# Nanobody substitutions at the interface with a MoaD/ThiS family protein

The target is a MoaD/ThiS family protein from Methanomicrobiales.

Target sequence: MPERNKRGNNVIKIRIRAFARFREIFGEETELSVPDGTTLAGALAEFAARSPEGRGALYEPGGALHRYVVLMKNGARIGHASAGADVLREGDELVVYPPVAGG

Starting nanobody (VHH) binder, numbered sequentially along the chain: QVQLQESGGGLVQAGGSLRLSCAASGTTISKYDMGWYRQAPGKERELVAGILPGGMTIYADSVKSRFTISRDNAKNTVYLQMNSLKPEDTAVYYCAALGSSSYGPDYWGQGTQVTVSS

This is the structural model for those sequences.
Amino acid sequence: MPERNKRGNNVIKIRIRAFARFREIFGEETELSVPDGTTLAGALAEFAARSPEGRGALYEPGGALHRYVVLMKNGARIGHASAGADVLREGDELVVYPPVAGG
Amino acid sequence: QVQLQESGGGLVQAGGSLRLSCAASGTTISKYDMGWYRQAPGKERELVAGILPGGMTIYADSVKSRFTISRDNAKNTVYLQMNSLKPEDTAVYYCAALGSSSYGPDYWGQGTQVTVSS
């Protein structure tokens, strides 16, 4: 299995798990290989780019993460503002799920 | 009509254990993502544990290794085994069923209080 991208840079493997409506769009779990140094925001952008439906589920038309997306890394909730600075490591688990909406 | 009913809450000393149950009626839970959420006074309701139809589980960092979510499809029931309880675990615990059609759980239980004393 390749451990590097085409330019010879190290890659890391992460898992993105999807809950509820995101599971129907993305499946339960996706393994993603990204360059070492990739942020949570960068990994989500790569993940979303796999389909127009996925991009629409995760992002508003202006490019911001959709307000109805909750992010978790290794069980810790990550705010949208923090996602651009959150550097991923090999084996990190990301979860995307809907917020608690009033019923 | 889908209903979720939690049970098993109560008062327990720190270090103790409780098992919460969520009995469902009006549907079969085998195809739902099921979740346990909790809400402490003055805090937002948060996901504690989730279990997907295939059996994959998700846990909040604050409860990893101490809490275990499971389901028994034959009994149409979801469980939360809570071990090594801490005062910080004090909250109302809610069972939820997550469908495909909305921005949140489709169904909620009424909640069960868990109080952990030192």
């Amino acid at each position: 299995m390749p451990e590097r991208n085409k330019r010879g840079n190290n890659v890391i493997k992460i898992r993105i798990r999807a809950f509820a409506r995101f599971r129907e769009i993305f499946g339960e779990e996706t393994e993603l290989s990204v360059p070492d140094g990739t942020t949570l925001a960068g990994a989500l952008a790569e993940f979303a780019a796999r389909s127009p439906e996925g991009r629409g589920a995760l992002y508003e038309p202006g490019g911001a993460l959709h307000r109805y997306v909750v992010l978790m890394k290794n069980g810790a909730r990550i705010g949208h503002a923090s996602a651009g600075a959150d550097v991923l490591r090999e084996g990190d688990e990301l979860v995307v799920y809907p917020p608690v909406a009033g019923g | 009509q889908v209903q979720l009913q939690e049970s098993g809450g109560g008062l327990v000393q720190a270090g103790g254990s409780l098992r919460l149950s969520c009995a469902a009626s009006g549907t079969t839970i085998s195809k739902y993502d099921m979740g346990w959420y909790r809400q402490a006074p003055g805090k937002e309701r948060e996901l504690v544990a989730g279990i997907l139809p295939g059996g994959m589980t998700i846990y909040a960092d604050s409860v990893k290794s101490r809490f275990t979510i499971s389901r028994d499809n034959a009994k149409n029931t979801v469980y939360l085994q809570m071990n090594s309880l801490k005062p910080e675990d004090t909250a109302v615990y809610y069972c939820a069923a997550l469908g495909s059609s909305s921005y949140g759980p489709d169904y909620w239980g009424q909640g069960t209080q868990v109080t952990v004393s030192s």

All structures and outcomes here come from computed predictions of the interface, and no affinity is measured.

## CDR2 and the later part of CDR3

G104S, in the binder's CDR3, scores far below the starting design. The glycine only grazes target P98 and P99, yet with serine the complex cannot be modelled confidently. The loop may need glycine's small size or backbone freedom here.

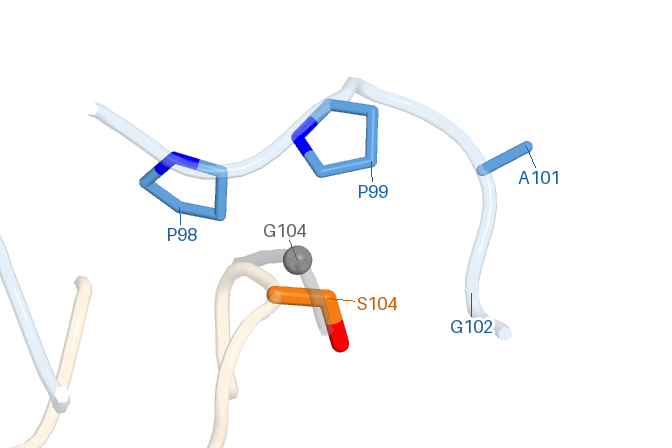
G104S beside target P98, P99, A101 and G102, with the old side chain in gray, the new one in orange and target residues in blue. Throughout, dashed lines are the polar contacts of just the one model drawn; the text follows the consensus of the predictions, so the two can differ.

With M56V in CDR2, the modelled interface improves, and this design becomes the running best. Methionine lies against target R17 and E29, whereas valine keeps only R17, which binder I58 now also reaches. Binder L52 and S100 lose their packing with target R23 and E24, respectively. A short, branched side chain may seat CDR2 better, although the contacts do not clearly explain the gain.

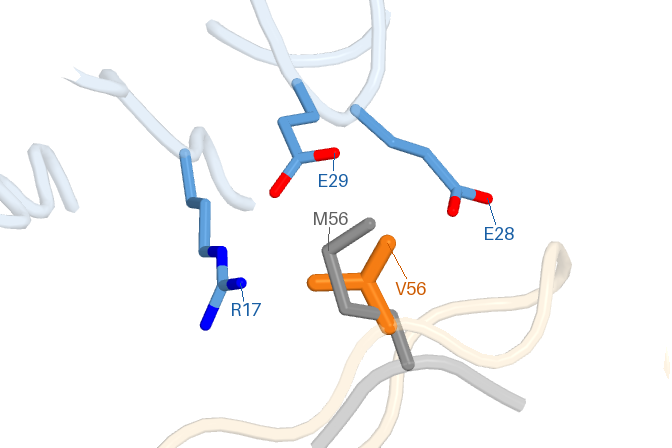
M56V with target R17, E28 and E29.

Y103Q, in CDR3, lowers predicted affinity relative to the running best. Tyrosine rests against target Y68, while glutamine only brushes target P99 and A101. New contacts from binder V56 to target E28 and binder S102 to target R21 apparently do not replace the aromatic pairing.

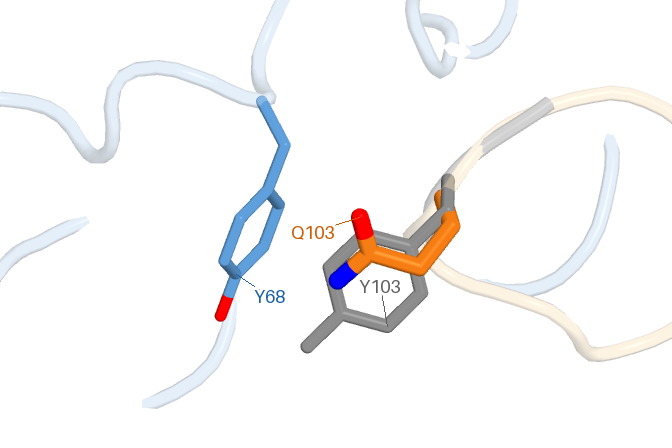
Y103Q with target Y68.

Computed binding goes down sharply with I58K in CDR2. Isoleucine sits against target R17, F19 and V95, and the lysine variant has no reliable placement. A positive charge is probably ill suited to a largely nonpolar strand surface bordered by arginine.

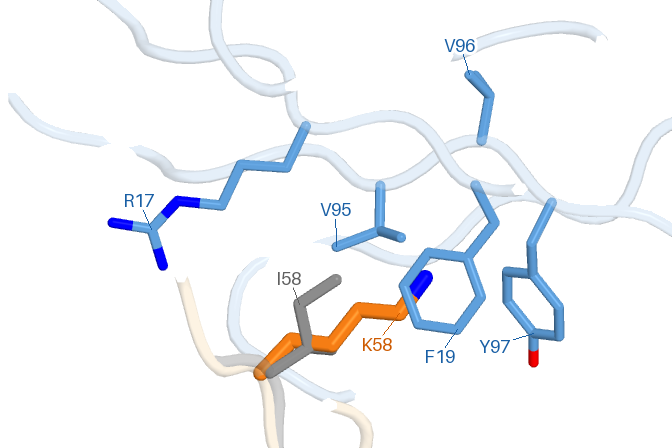
I58K laid onto the earlier design's pose, with target R17, F19, V95 and Y97.

Y103P is predicted to bind far worse, and its position on the target is uncertain. Proline removes the aromatic ring that meets target Y68 and also constrains the backbone, which may explain why it costs more than glutamine.

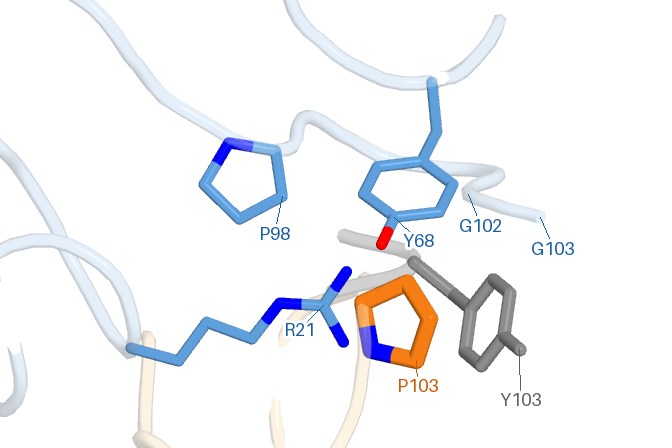
Y103P with target R21, Y68 and P98.

The modelled interface deteriorates greatly with I58R. As with lysine, no dependable complex emerges in place of isoleucine's contacts with target R17, F19 and V95. Both results suggest that this site disfavors long, positively charged side chains.

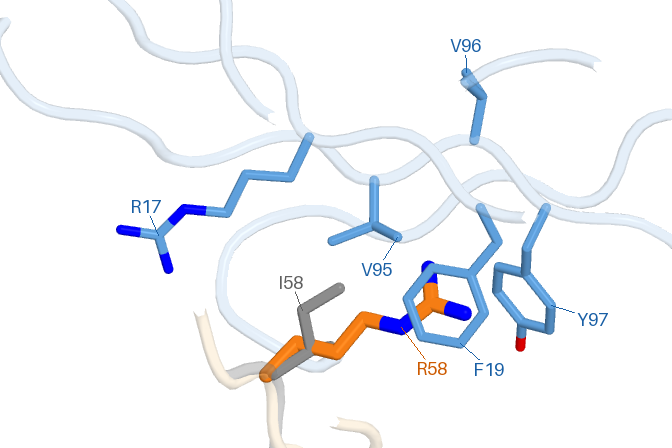
I58R laid onto the earlier design's pose, with target R17, F19, V95 and Y97.

S100I, in CDR3, scores far below the running best. Serine lightly touches target A20, R21 and E24, and isoleucine presses against E24. Binder V56 gains packing and a backbone hydrogen bond with target E28, and binder Y103 reaches target R21. These added contacts do not explain the loss, but a bulky nonpolar group may be a poor neighbor for the glutamate.

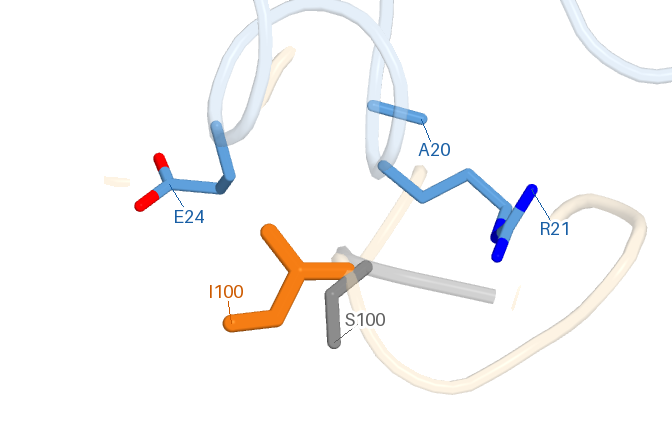
S100I with target A20, R21 and E24.

Predicted affinity is much lower with G55S in CDR2, which yields no trustworthy pose. The glycine makes only marginal contact with target E28, so the cause may lie within the binder, where the turn could require a backbone shape that glycine adopts easily.

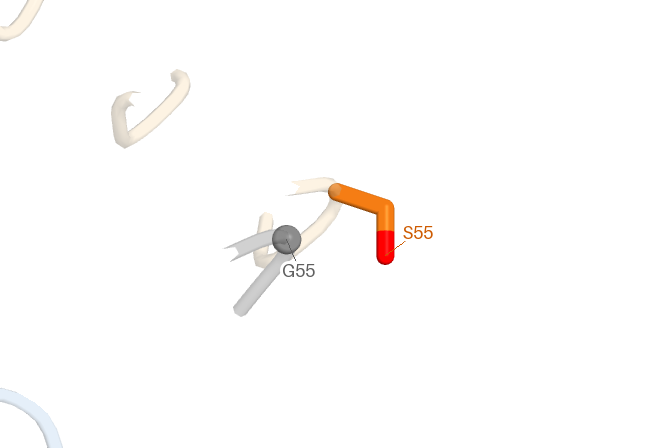
G55S, with no target residue close enough to be drawn.

Y103V is predicted to bind worse than the running best. Valine loses the contact with target Y68 and just skims target P98 and P99. Nonpolar character alone seems insufficient without the reach and flat face of a ring.

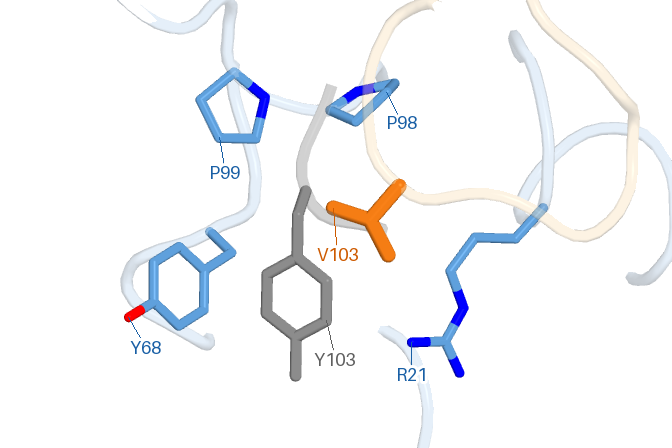
Y103V with target R21, Y68, P98 and P99.

## The loops facing target R21 and R23

With G99R in CDR3, computed binding goes up, and the substitution joins M56V in the running best. Glycine sits loosely near target A20, R21 and R23, whereas the arginine's backbone forms a hydrogen bond to R23. Binder V56 gains packing and a backbone hydrogen bond with target E28, while binder L47 leaves target F19. Because the new bond at position 99 uses the backbone, arginine may help by shaping the loop.

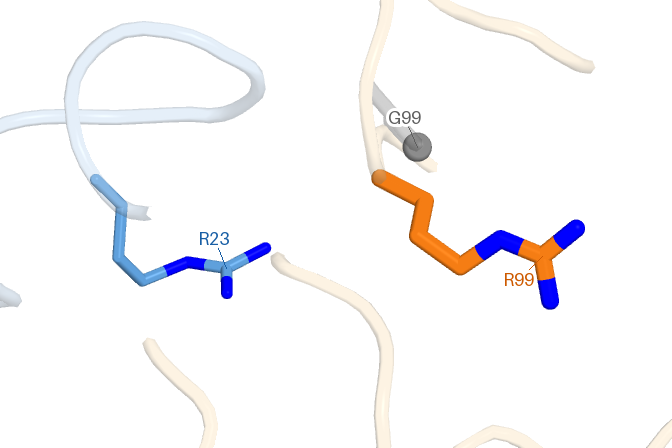
G99R with target R23.

Predicted affinity is lower with S101T in CDR3. Serine grazes target A20, R21 and P98, and threonine grazes only R21. Binder S100 and S102 gain backbone hydrogen bonds with target R21, and binder L47 regains target F19. However, binder R99 loses its bond to target R23, and binder D33 and L98 lose packing with target R23 and F19, respectively. The extra methyl group appears to shift the loop into a less favorable arrangement.

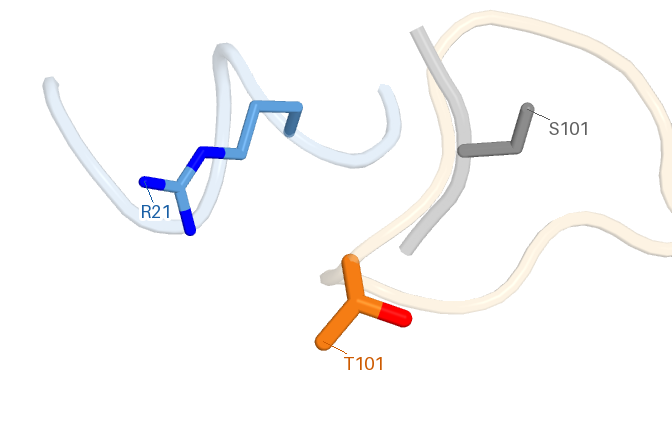
S101T with target R21, the old binder laid onto the new pose.

R99Q scores below the running best. Glutamine makes only faint contact with target A20, R21, R23 and E24, and the backbone hydrogen bond to R23 disappears, although binder L47 returns to target F19. Neither glycine nor glutamine supports that bond, suggesting that it takes more than simply having a long polar side chain.

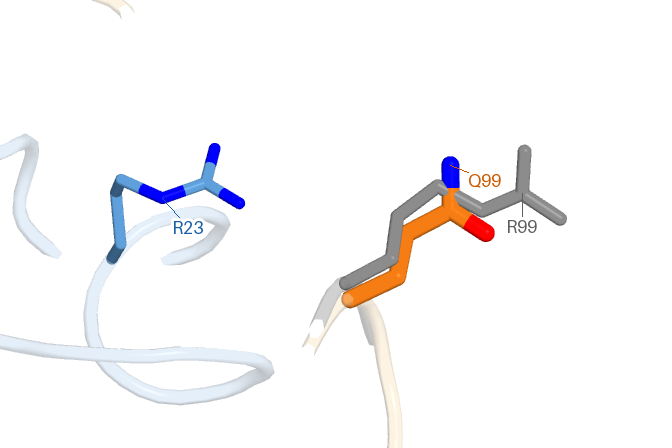
R99Q with target R23.

P53Y, in CDR2, brings a large drop in computed binding. Both residues lie against target R23, but with tyrosine, binder R99 loses its bond to R23 and binder S100 loses its bond to target E24. Binder S100 and S102 instead form backbone hydrogen bonds with target R21, which binder Y103 also contacts. As with S101T, this exchange accompanies a poorer prediction, perhaps because the larger ring disturbs the fit around R23.

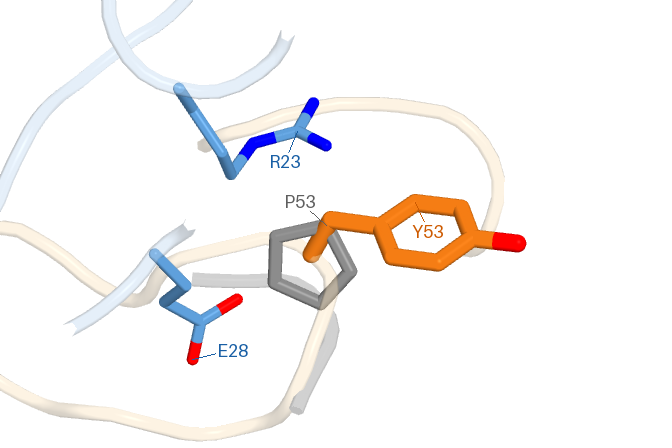
P53Y with target R23 and E28.

## CDR3 near target Y68, CDR1 and the edge of CDR2

S102Y, in CDR3, is predicted to bind better and is carried forward with M56V/G99R as the running best. Serine contacts only target R21, while tyrosine also reaches F22, I25, A57 and Y68. Its ring probably helps by covering this largely nonpolar patch, and other contacts are essentially unchanged.

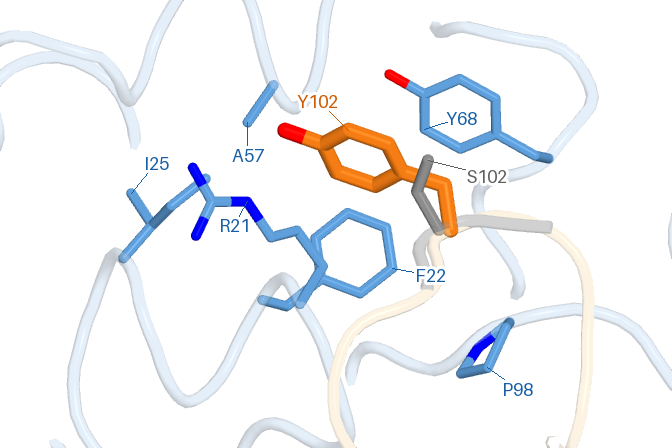
S102Y with target R21, F22, I25, A57 and Y68.

With D33G in CDR1, the modelled interface deteriorates severely, and the binder cannot be placed with confidence. Aspartate forms a salt bridge with target R23, hydrogen-bonds to the backbone of target A20 and lies against F19 and R23. Glycine has no side chain to supply these interactions, so it likely removes a central anchor.

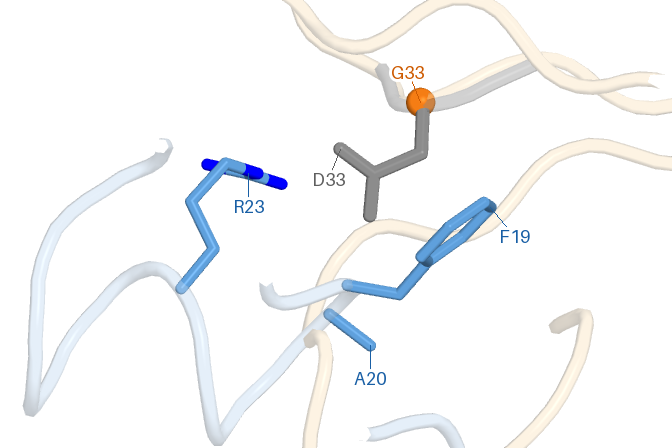
D33G laid onto the earlier design's pose, with target F19, A20 and R23.

Y59I, in CDR2, leaves predicted affinity about the same, and the running best keeps tyrosine. Tyrosine skims target M72 and G75, and isoleucine skims only G75, consistent with a peripheral position that contributes little.

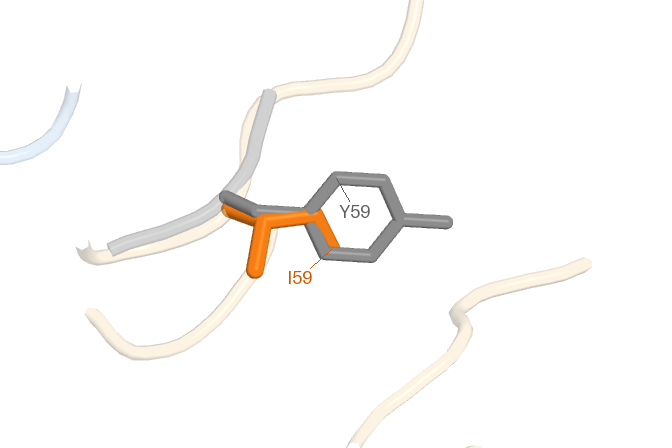
Y59I, with no target residue close enough to be drawn.

Y103W scores about level with the running best and is not retained. Tyrosine contacts target Y68 and shares a backbone hydrogen bond with target G102. Tryptophan lacks that bond but keeps Y68 and adds target R67 and P99. Elsewhere, binder V56 gains target E29, and binder E44 loses its salt bridge with target R77. Of the replacements tried at position 103, only this aromatic one holds its ground, supporting a preference for a ring against Y68.

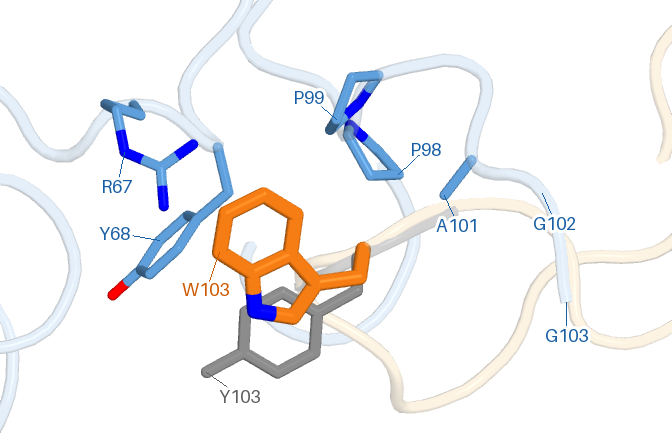
Y103W with target R67, Y68 and P99.

Computed binding goes down with Y102T. Threonine keeps target R21 but loses F22, I25, A57 and Y68. Like the original serine, it seems too short to cover the patch.

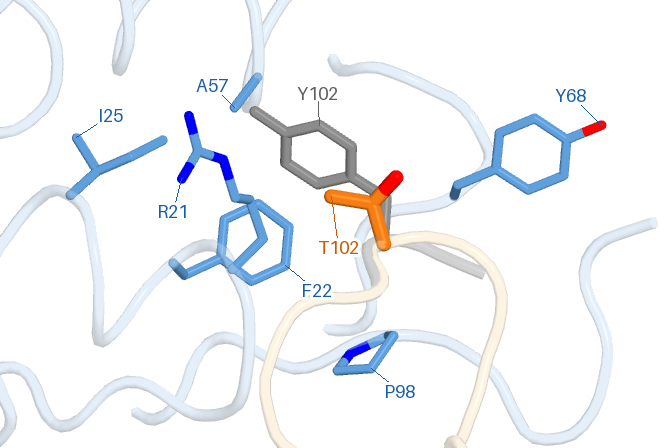
Y102T with target R21, F22, I25, A57 and Y68.

Y102E scores far below the running best. Glutamate contacts target R21 and forms a salt bridge with it, but abandons the rest of tyrosine's patch. The backbone hydrogen bonds from binder G55 to target E28 and binder R99 to target R23 also vanish, while binder L47 regains target F19. The charge pair apparently cannot offset these losses, and a carboxylate beside nonpolar residues may add a further cost.

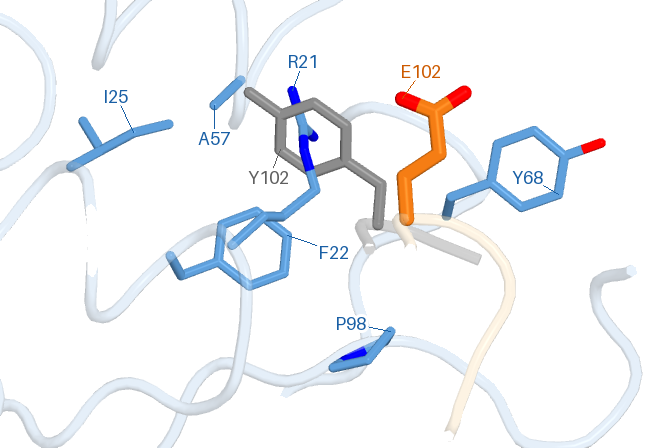
Y102E with target R21, F22, I25, A57 and Y68.

## The complete interface

The best design overall is M56V/G99R/S102Y. It is predicted to bind far better than the starting nanobody, and its interface is modelled with confidence.

Final sequence: QVQLQESGGGLVQAGGSLRLSCAASGTTISKYDMGWYRQAPGKERELVAGILPGGVTIYADSVKSRFTISRDNAKNTVYLQMNSLKPEDTAVYYCAALRSSYYGPDYWGQGTQVTVSS

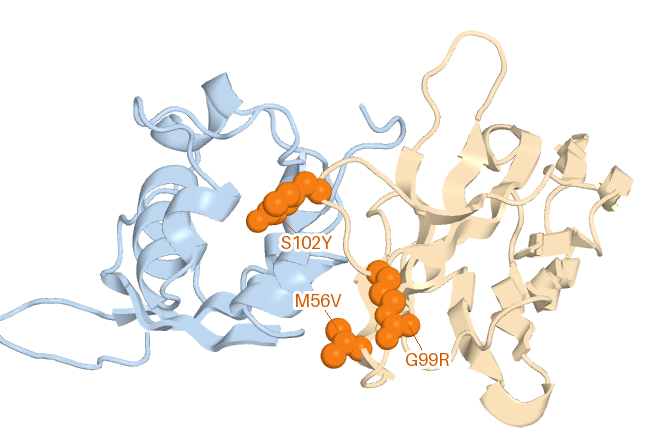
The whole final complex, with the target in pale blue, the binder in pale orange and the side chains that differ from the start as orange spheres.

Around target R23, the predictions favor binder D33 for its salt bridge, a compact proline at 53, and arginine at 99 with its backbone hydrogen bond. On the strand surface of target R17, F19 and V95, they favor nonpolar binder I58, with valine preferred to methionine at 56. They also favor aromatic residues in CDR3: tyrosine at 102 over target R21, F22, I25, A57 and Y68, and tyrosine or tryptophan at 103 against Y68.

Other contacts are modelled but untested by substitution. Binder Y37, R45, P105 and W108 surround target V100, binder L52 and L98 meet target F19, and binder E44 pairs with target R77.

The predictions argue against removing the aspartate at binder position 33, placing positive charge at 58, adding a bulky ring at 53, or using nonaromatic residues at 102 and 103. They also favor keeping binder G55, G104, S100 and S101 small, since the larger replacements tried lower predicted affinity even where the original residue makes little contact with the target.